Interviewer: The target is a BMC domain-containing protein from Vallitalea: MDYALGMVEFKNIAMGITVTDLMVKAANVSIVKSLIACPGKYMVIIRGKLSAVNAAIDKSKEYEELVTDYFILGNPHESIFNSFDGKYEINKDEAMGIIETSNVPCLIEAADIIAKTARCYILKIKMARELGGKALVLFAGEVAAVEASSKAAIRYVTEKDKLISHSIIASPDPMIWDAIIK

The starting minibinder is: NKKKVYTLSDLLTIAVVDLYRNGVSFTIEQRDEFFPVYLKLFEEHGDDEEATRKAFAEYLEEYKKEEEKN

Folding the sequences together gives this model.
Amino acid sequence: MDYALGMVEFKNIAMGITVTDLMVKAANVSIVKSLIACPGKYMVIIRGKLSAVNAAIDKSKEYEELVTDYFILGNPHESIFNSFDGKYEINKDEAMGIIETSNVPCLIEAADIIAKTARCYILKIKMARELGGKALVLFAGEVAAVEASSKAAIRYVTEKDKLISHSIIASPDPMIWDAIIK
Amino acid sequence: NKKKVYTLSDLLTIAVVDLYRNGVSFTIEQRDEFFPVYLKLFEEHGDDEEATRKAFAEYLEEYKKEEEKN
């Protein structure tokens, strides 16, 4: 099944939840993630066929004064959805990459670039309420693949002026895998 | 005072980001097919990143048109 990914951020929580309800009633999409973001914003991530995601996002534009940001990615790599669904297998002999961005859309684009550049898989996409919309991605693969994917994602995110930090752990201790992935 | 020097790793990174920026769907295998094209354009444009970006974007637009015909 070919899925697209959409995101909408609202400046009001109550209205954000209300409009999200309207969006999912207007089109055949499912909610992947929803969260209250600082300061008092509401964010929702949806998936569905591209036409359905477009329709849901178009519904939110009827409330454009409430929308602070939106984003559509038409053909995201499957590994991103697998990470949201918890469908990944950990190989503790692999390397781990970590990239942190100042907003969620750029982080999702970075994750897509990571998965498409080299043979890496997305472990986790974290969107922290406490961090005001900051996000991070954890990904894994052979060290050369993690290096190549990391370099491409960092260039893209840096050109957008959204890079916060990045790291590669070539051979993480087993405790790192256990502590961070949970 | 001299021209910027690029490694092959630098150029691969630039090519991948340019593929993504231009909305070209690609696999890892297709990345390896696009990279030689990027390298040839880079040399033809005097190792100028901005000129190569424009030339590569034009190439990718033609590529997308051919894909739609098939």
């Amino acid at each position: 099944m070919d899925y697209a990914l959409g995101m909408v951020e609202f400046k009001n929580i109550a209205m954000g939840i209300t409009v999200t309800d309207l969006m999912v009633k207007a089109a055949n999409v499912s909610i992947v993630k929803s969260l209250i973001a600082c300061p008092g914003k509401y964010m929702v991530i949806i998936r569905g066929k591209l036409s359905a995601v477009n329709a849901a996002i178009d519904k939110s534009k009827e409330y454009e004064e409430l929308v602070t940001d939106y984003f559509i990615l038409g053909n995201p790599h499957e590994s991103i959805f697998n990470s949201f669904d918890g469908k990944y297998e950990i190989n503790k002999d692999e390397a781990m990459g970590i990239i942190e961005t100042s907003n969620v859309p750029c982080l999702i684009e970075a994750a897509d670039i990571i998965a498409k550049t080299a043979r890496c898989y997305i472990l986790k996409i974290k969107m922290a309420r406490e961090l005001g919309g900051k996000a991070l991605v954890l990904f894994a693969g052979e060290v050369a693949a993690v290096e190549a994917s990391s370099k491409a994602a960092i260039r893209y995110v840096t050109e957008k002026d959204k890079l916060i930090s990045h790291s590669i752990i070539a051979s993480p201790d087993p405790m790192i895998w256990d502590a961070i992935i949970k | 005072n001299k021209k910027k020097v690029y490694t092959l790793s630098d150029l691969l990174t630039i090519a991948v980001v340019d593929l993504y920026r231009n909305g070209v769907s690609f696999t890892i295998e297709q990345r390896d097919e696009f990279f030689p094209v990027y390298l040839k354009l880079f040399e033809e444009h005097g190792d100028d990143e901005e000129a190569t970006r424009k030339a590569f974007a034009e190439y990718l637009e033609e590529y997308k048109k051919e894909e739609e015909k098939n």

Designer: Every structure and binding outcome here is a computed prediction, not a measurement.

Interviewer: The first trial changes binder Arg31 to Ala, in helix 2. The arginine hydrogen-bonds to the backbone of target Thr117. What happens?

Designer: It scores level with the baseline, our best design so far, so the edit is not kept. Ala31 makes no lasting target contact, which suggests the bond is dispensable.

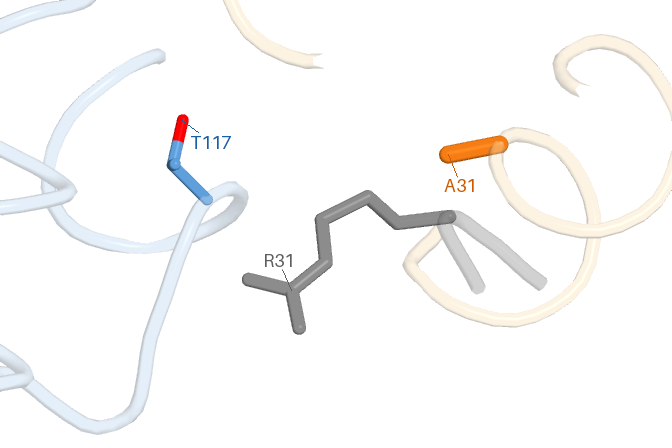
Arg31 to Ala near target Thr117, with the old side chain gray, the new one orange and target residues blue. Throughout, dashed lines are the polar contacts of just the one model drawn; the text follows the consensus of the predictions, so the two can differ.

Interviewer: What about Val16 to Ile, in helix 1, with Arg31 to His? Both original residues touch target Thr117.

Designer: Predicted affinity decreases sharply, and the binder has no reliable placement. Either edit could be responsible.

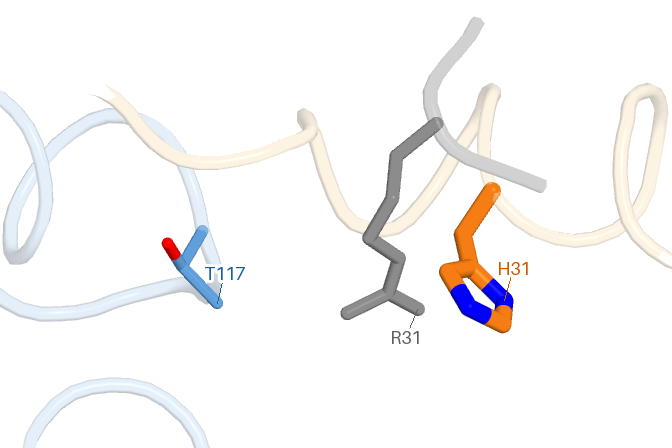
Arg31 to His near target Thr117, overlaid on the baseline pose.

Interviewer: Binder Ile14, in helix 1, rests against target Arg155. How does Ile14 to Thr fare?

Designer: Predicted affinity is essentially unchanged, so Ile14 stays. Threonine keeps the contact and adds a hydrogen bond to Arg155, while binder Thr13 loses touch with that arginine. The effects may cancel.

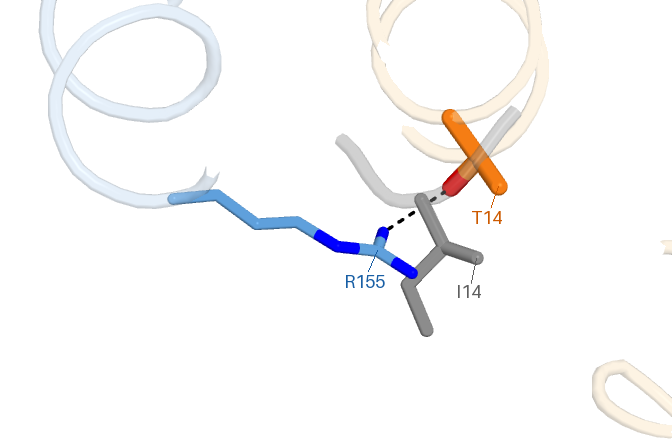
Ile14 to Thr beside target Arg155.

Interviewer: Next come Tyr20 to Met and Glu29 to Trp. In helix 1, Tyr20 touches target Glu109, Asp112, Ile113 and Tyr156, hydrogen-bonding to Asp112. In helix 2, Glu29 forms a salt bridge with target Arg119.

Designer: The pair scores far below the baseline, with no dependable binding arrangement. Losing the ring and its hydroxyl could matter, as could losing the salt bridge.

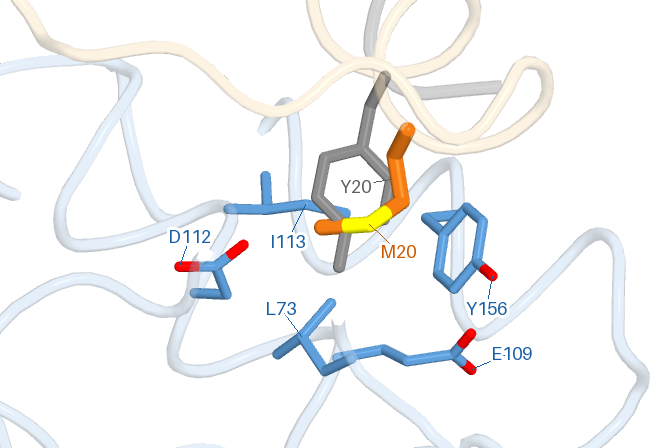
Tyr20 to Met among target Glu109, Asp112, Ile113 and Tyr156.

Interviewer: And Thr13 to Asp with Val16 to His? In helix 1, Thr13 lies against target Lys151, Ala152 and Arg155, and Val16 against target Thr117.

Designer: There is a large decrease in predicted affinity, and the binder's position becomes uncertain. Both edits add polarity where burying it may be costly.

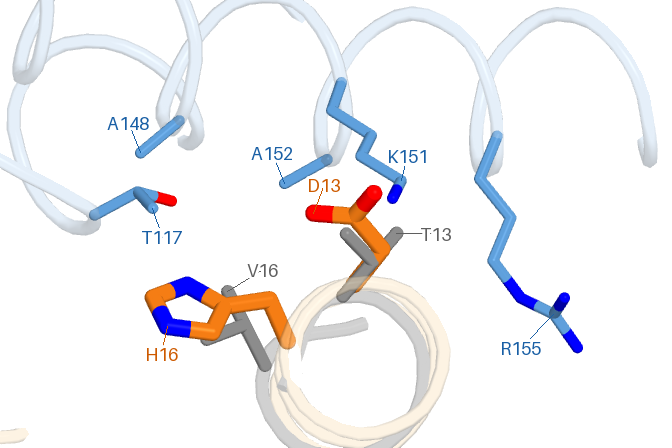
Thr13 to Asp and Val16 to His, overlaid on the baseline pose near target Thr117, Lys151, Ala152 and Arg155.

Interviewer: What does Val16 to His do alone, at that contact with target Thr117?

Designer: It also scores far below the baseline, without a clear docking position. This edit is enough to do the damage, probably because the ring is too bulky or polar for the site.

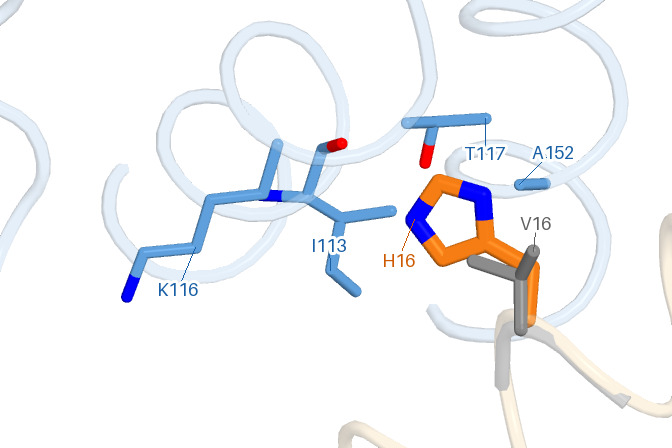
Val16 to His, overlaid on the baseline pose near target Ile113, Lys116, Thr117 and Ala152.

Interviewer: Suppose both contacts with target Thr117 change through Val16 to Asn and Arg31 to Ser.

Designer: Predicted affinity again decreases steeply, and no trustworthy complex emerges. The edits aren't separated, but all the position 16 variants fit a site that prefers valine's compact, nonpolar shape.

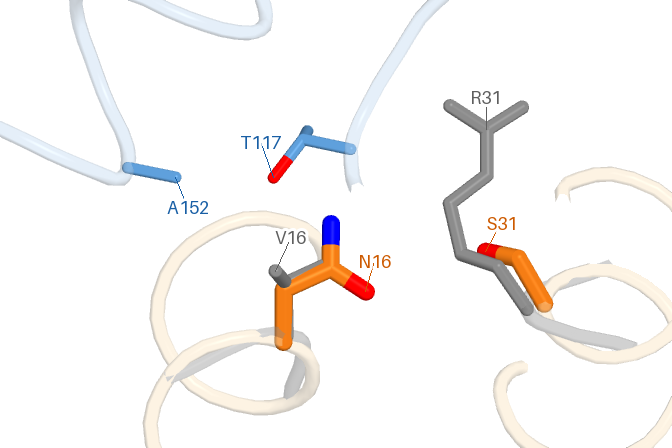
Val16 to Asn and Arg31 to Ser, overlaid on the baseline pose near target Thr117 and Ala152.

Interviewer: How about Ser9 to Thr with Val17 to Ala, both in helix 1? Ser9 hydrogen-bonds to target Lys151, and Val17 nestles against target Ala152, Arg155 and Tyr156.

Designer: They score about even with the baseline and are not kept. Thr9 only grazes target Ala148, and Ala17 retains just Arg155. New contacts, including those from binder Ser25 and Thr27 to target Asn75, may compensate.

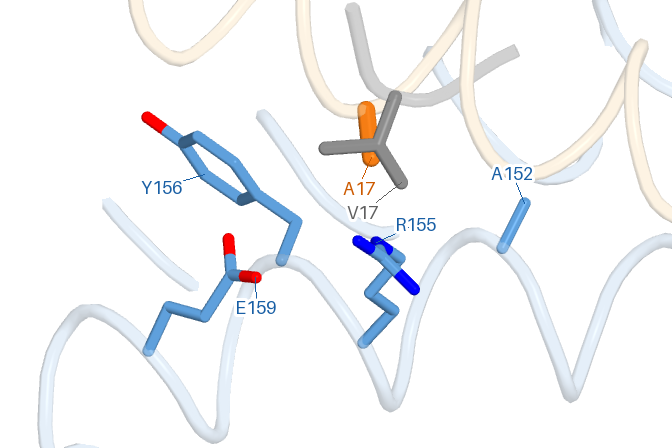
Val17 to Ala near target Ala152, Arg155, Tyr156 and Glu159.

Interviewer: And Val17 to Tyr, against that same target patch?

Designer: That scores below the baseline, leaving the binding geometry unresolved. Since alanine is tolerated in the previous pair, the likely problem is too little room for a ring.

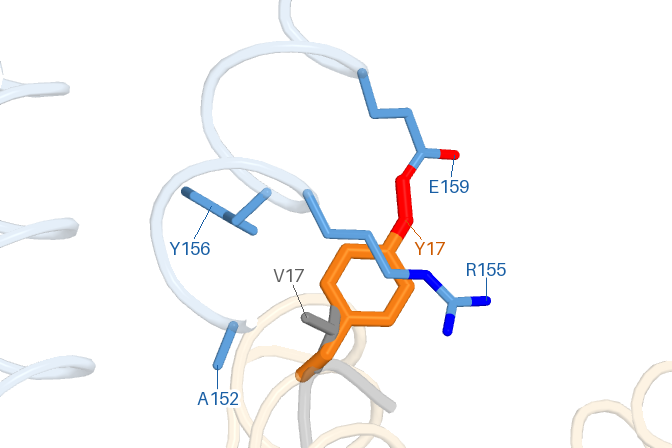
Val17 to Tyr near target Ala152, Arg155, Tyr156 and Glu159.

Interviewer: Binder Asp10, in helix 1, forms a salt bridge with target Lys151. What follows from Asp10 to Lys?

Designer: Predicted affinity holds steady, and the baseline stands. Lys10 finds no stable partner on the target. Perhaps the bridge contributes little and the flexible lysine can avoid the like charge.

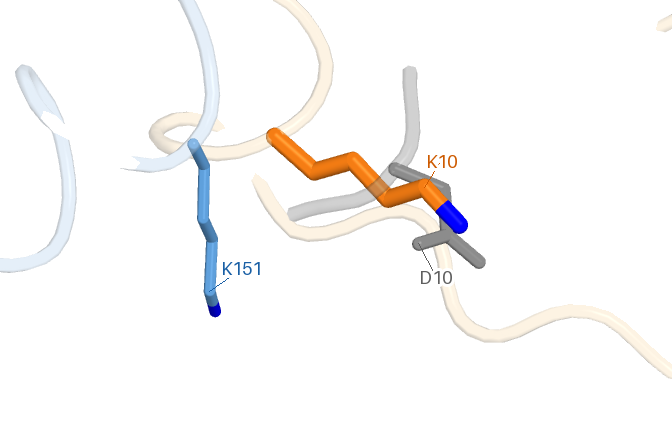
Asp10 to Lys beside target Lys151.

Interviewer: Back at the hydrogen bond to target Thr117, what does Arg31 to Val do?

Designer: It scores far below the baseline and cannot be placed reliably. Alanine gives up that bond harmlessly, so I suspect valine's branching near the backbone disturbs helix 2 or its packing.

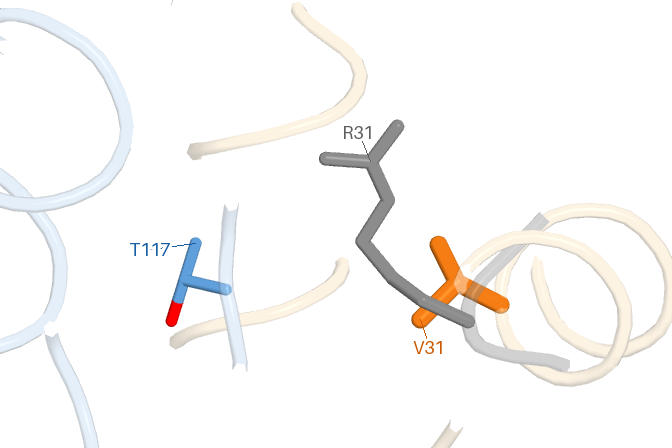
Arg31 to Val near target Thr117, overlaid on the baseline pose.

Interviewer: Ser9 to Ala changes the serine that hydrogen-bonds to target Lys151. What is the result?

Designer: There is no appreciable change in predicted affinity. Ala9 has no persistent target contact, so this bond also looks optional. The starting design is still the baseline.

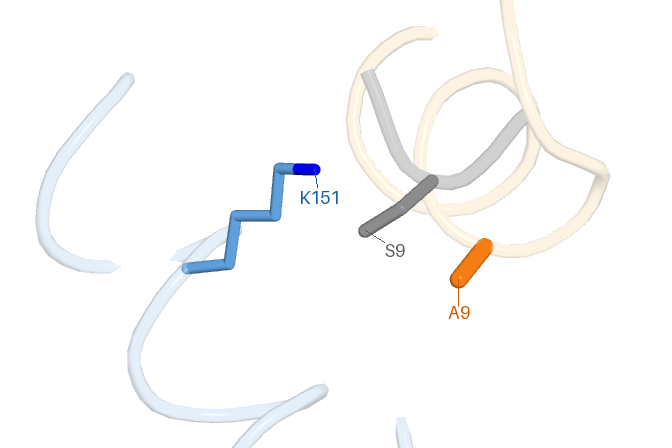
Ser9 to Ala beside target Lys151.

Interviewer: Next come Tyr20 to His and Ile28 to Val. Tyr20 touches target Glu109, Asp112, Ile113 and Tyr156, while Ile28, in helix 2, meets target Ala118 and Arg119.

Designer: Predicted affinity increases greatly, and this becomes the baseline. His20 keeps the hydrogen bond to Asp112 and the contacts other than Glu109. Val28 just brushes target His77 and Lys116. Binder Thr27 gains target Asn75, though binder Thr13 and Arg31 give up some contacts. Smaller side chains may let the binder seat better, but neither edit can take the credit alone.

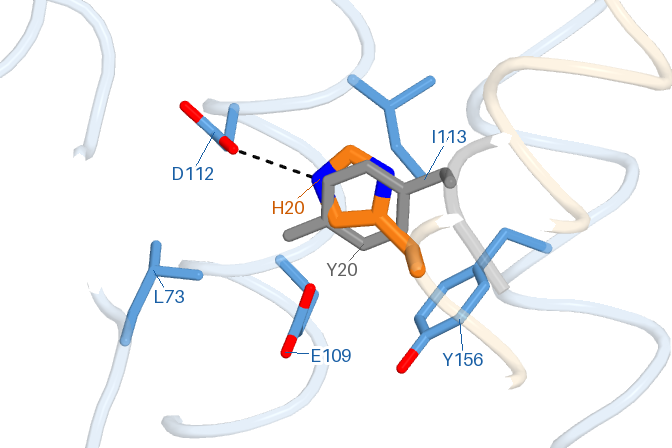
Tyr20 to His among target Glu109, Asp112, Ile113 and Tyr156.

Interviewer: What about Phe26 to Trp with Val28 to Asp? Phe26, in the binder's loop, leans on target Lys116 and hydrogen-bonds to it through its own backbone. Val28 has those glancing contacts.

Designer: The variant scores far below the baseline, with no well-defined placement. Tryptophan may crowd the loop, or aspartate may be a poor fit in helix 2.

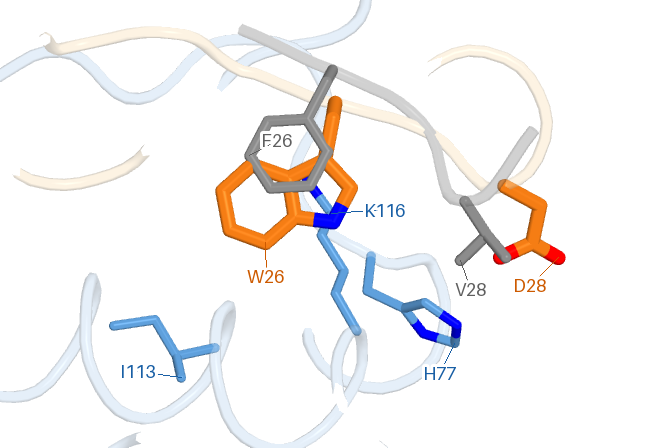
Phe26 to Trp and Val28 to Asp, overlaid on the baseline pose near target His77, Ile113 and Lys116.

Interviewer: And Asp10 to Asn with Arg31 to Met? Asp10 pairs with target Lys151, and Arg31 now hydrogen-bonds to the backbone of target Lys116.

Designer: Predicted affinity decreases greatly, and the docking is uncertain. Each position tolerates losing its contact in the starting design, so contacts alone don't explain this.

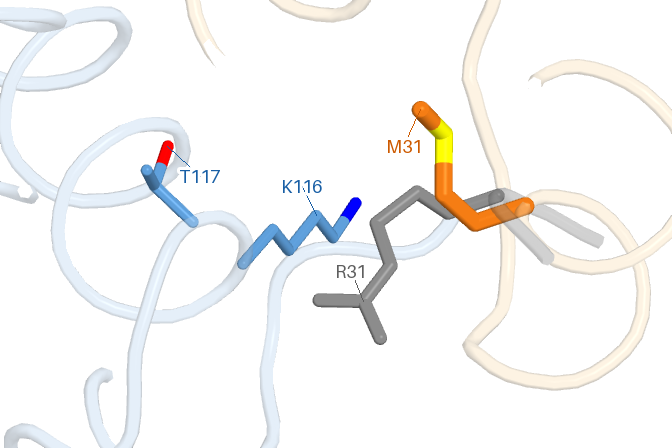
Arg31 to Met near target Lys116 and Thr117, overlaid on the baseline pose.

Interviewer: How does Phe26 to Tyr fare, where the loop meets target Lys116?

Designer: It scores above the baseline and is carried forward. Tyr26 preserves both interactions with Lys116. Binder Val28 settles against that lysine too, and binder Thr13 regains target Lys151, while binder His20 loses its hydrogen bond to target Asp112. The added hydroxyl has no evident partner, so the benefit may be indirect.

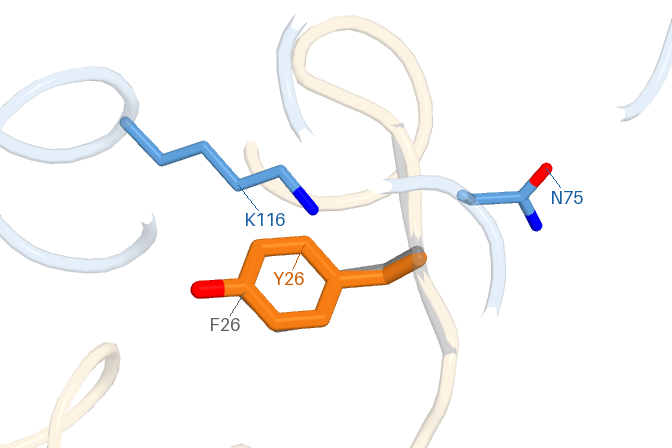
Phe26 to Tyr near target Asn75 and Lys116.

Interviewer: Now take Thr13 to Ala with Arg21 to Lys, in helix 1. Thr13 touches target Lys151 and Ala152. Arg21 forms a salt bridge with target Glu159 and lies near target Arg155.

Designer: Predicted affinity increases, and both edits join the baseline. Ala13 keeps threonine's contacts. Lys21 holds the bridge, rests on target Tyr156 and no longer sits close to Arg155. Binder Arg53 also pairs with Glu159, although it and binder Lys4 now approach the like charge of Arg155. A snugger fit may explain the gain, but the edits' shares are unknown.

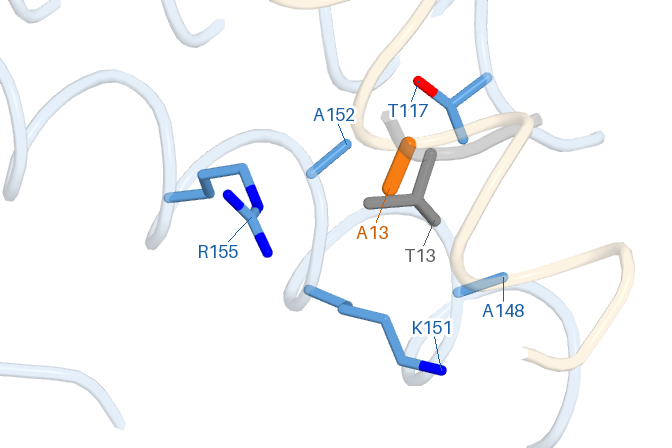
Thr13 to Ala near target Ala148, Lys151, Ala152 and Arg155.

Interviewer: What about Ile14 to Asp with Ser25 to Leu? Ile14 lies against target Arg155. Ser25, in the binder's loop, touches target Gly74 and hydrogen-bonds to its backbone.

Designer: Together they score far below the baseline and are dropped. Asp14 keeps its contact and adds a salt bridge to Arg155. Leu25 touches target Leu50 and Gly74 without the hydrogen bond. Binder Val16 shifts from target Ile113 to Thr117, and binder His20 loses its packing against target Asp112. That rearrangement may outweigh the new bridge, and either edit could cause it.

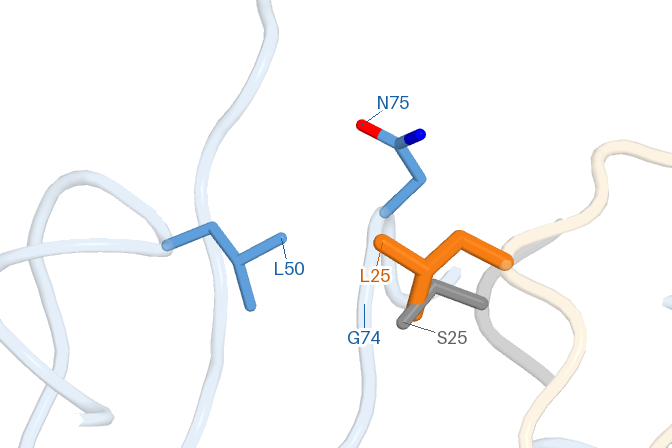
Ser25 to Leu near target Leu50, Gly74 and Asn75.

Interviewer: Which design is best overall?

Designer: The one carrying Thr13 to Ala, Tyr20 to His, Arg21 to Lys, Phe26 to Tyr and Ile28 to Val. It scores far above the start: NKKKVYTLSDLLAIAVVDLHKNGVSYTVEQRDEFFPVYLKLFEEHGDDEEATRKAFAEYLEEYKKEEEKN

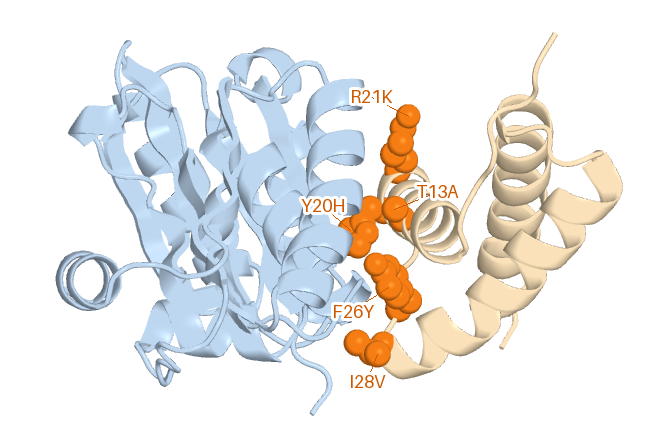
The whole final complex, with the target pale blue, the binder pale orange and side chains that differ from the start as orange spheres.

Interviewer: What does this target want from a binder?

Designer: The predictions favor a compact, nonpolar face on helix 1, with binder Ala13, Val16 and Val17 against target Ile113, Lys151, Ala152, Arg155 and Tyr156. Alongside it, they favor histidine at 20 to hydrogen-bond with target Asp112, and lysine at 21 to pair with target Glu159. Binder Tyr26 and Val28 cover target Lys116, while binder Ser25 bonds to the backbone of target Gly74. Of the retained edits, only Phe26 to Tyr is supported on its own.

The predictions disfavor histidine at binder position 16, tyrosine at 17 and valine at 31. Paired edits also counsel caution with other replacements at 16, methionine at 20, and leucine at 25 or tryptophan at 26. Positions 9 and 10 can spare their polar contacts in the starting design, and an extra bond to target Arg155 does not ensure higher predicted affinity.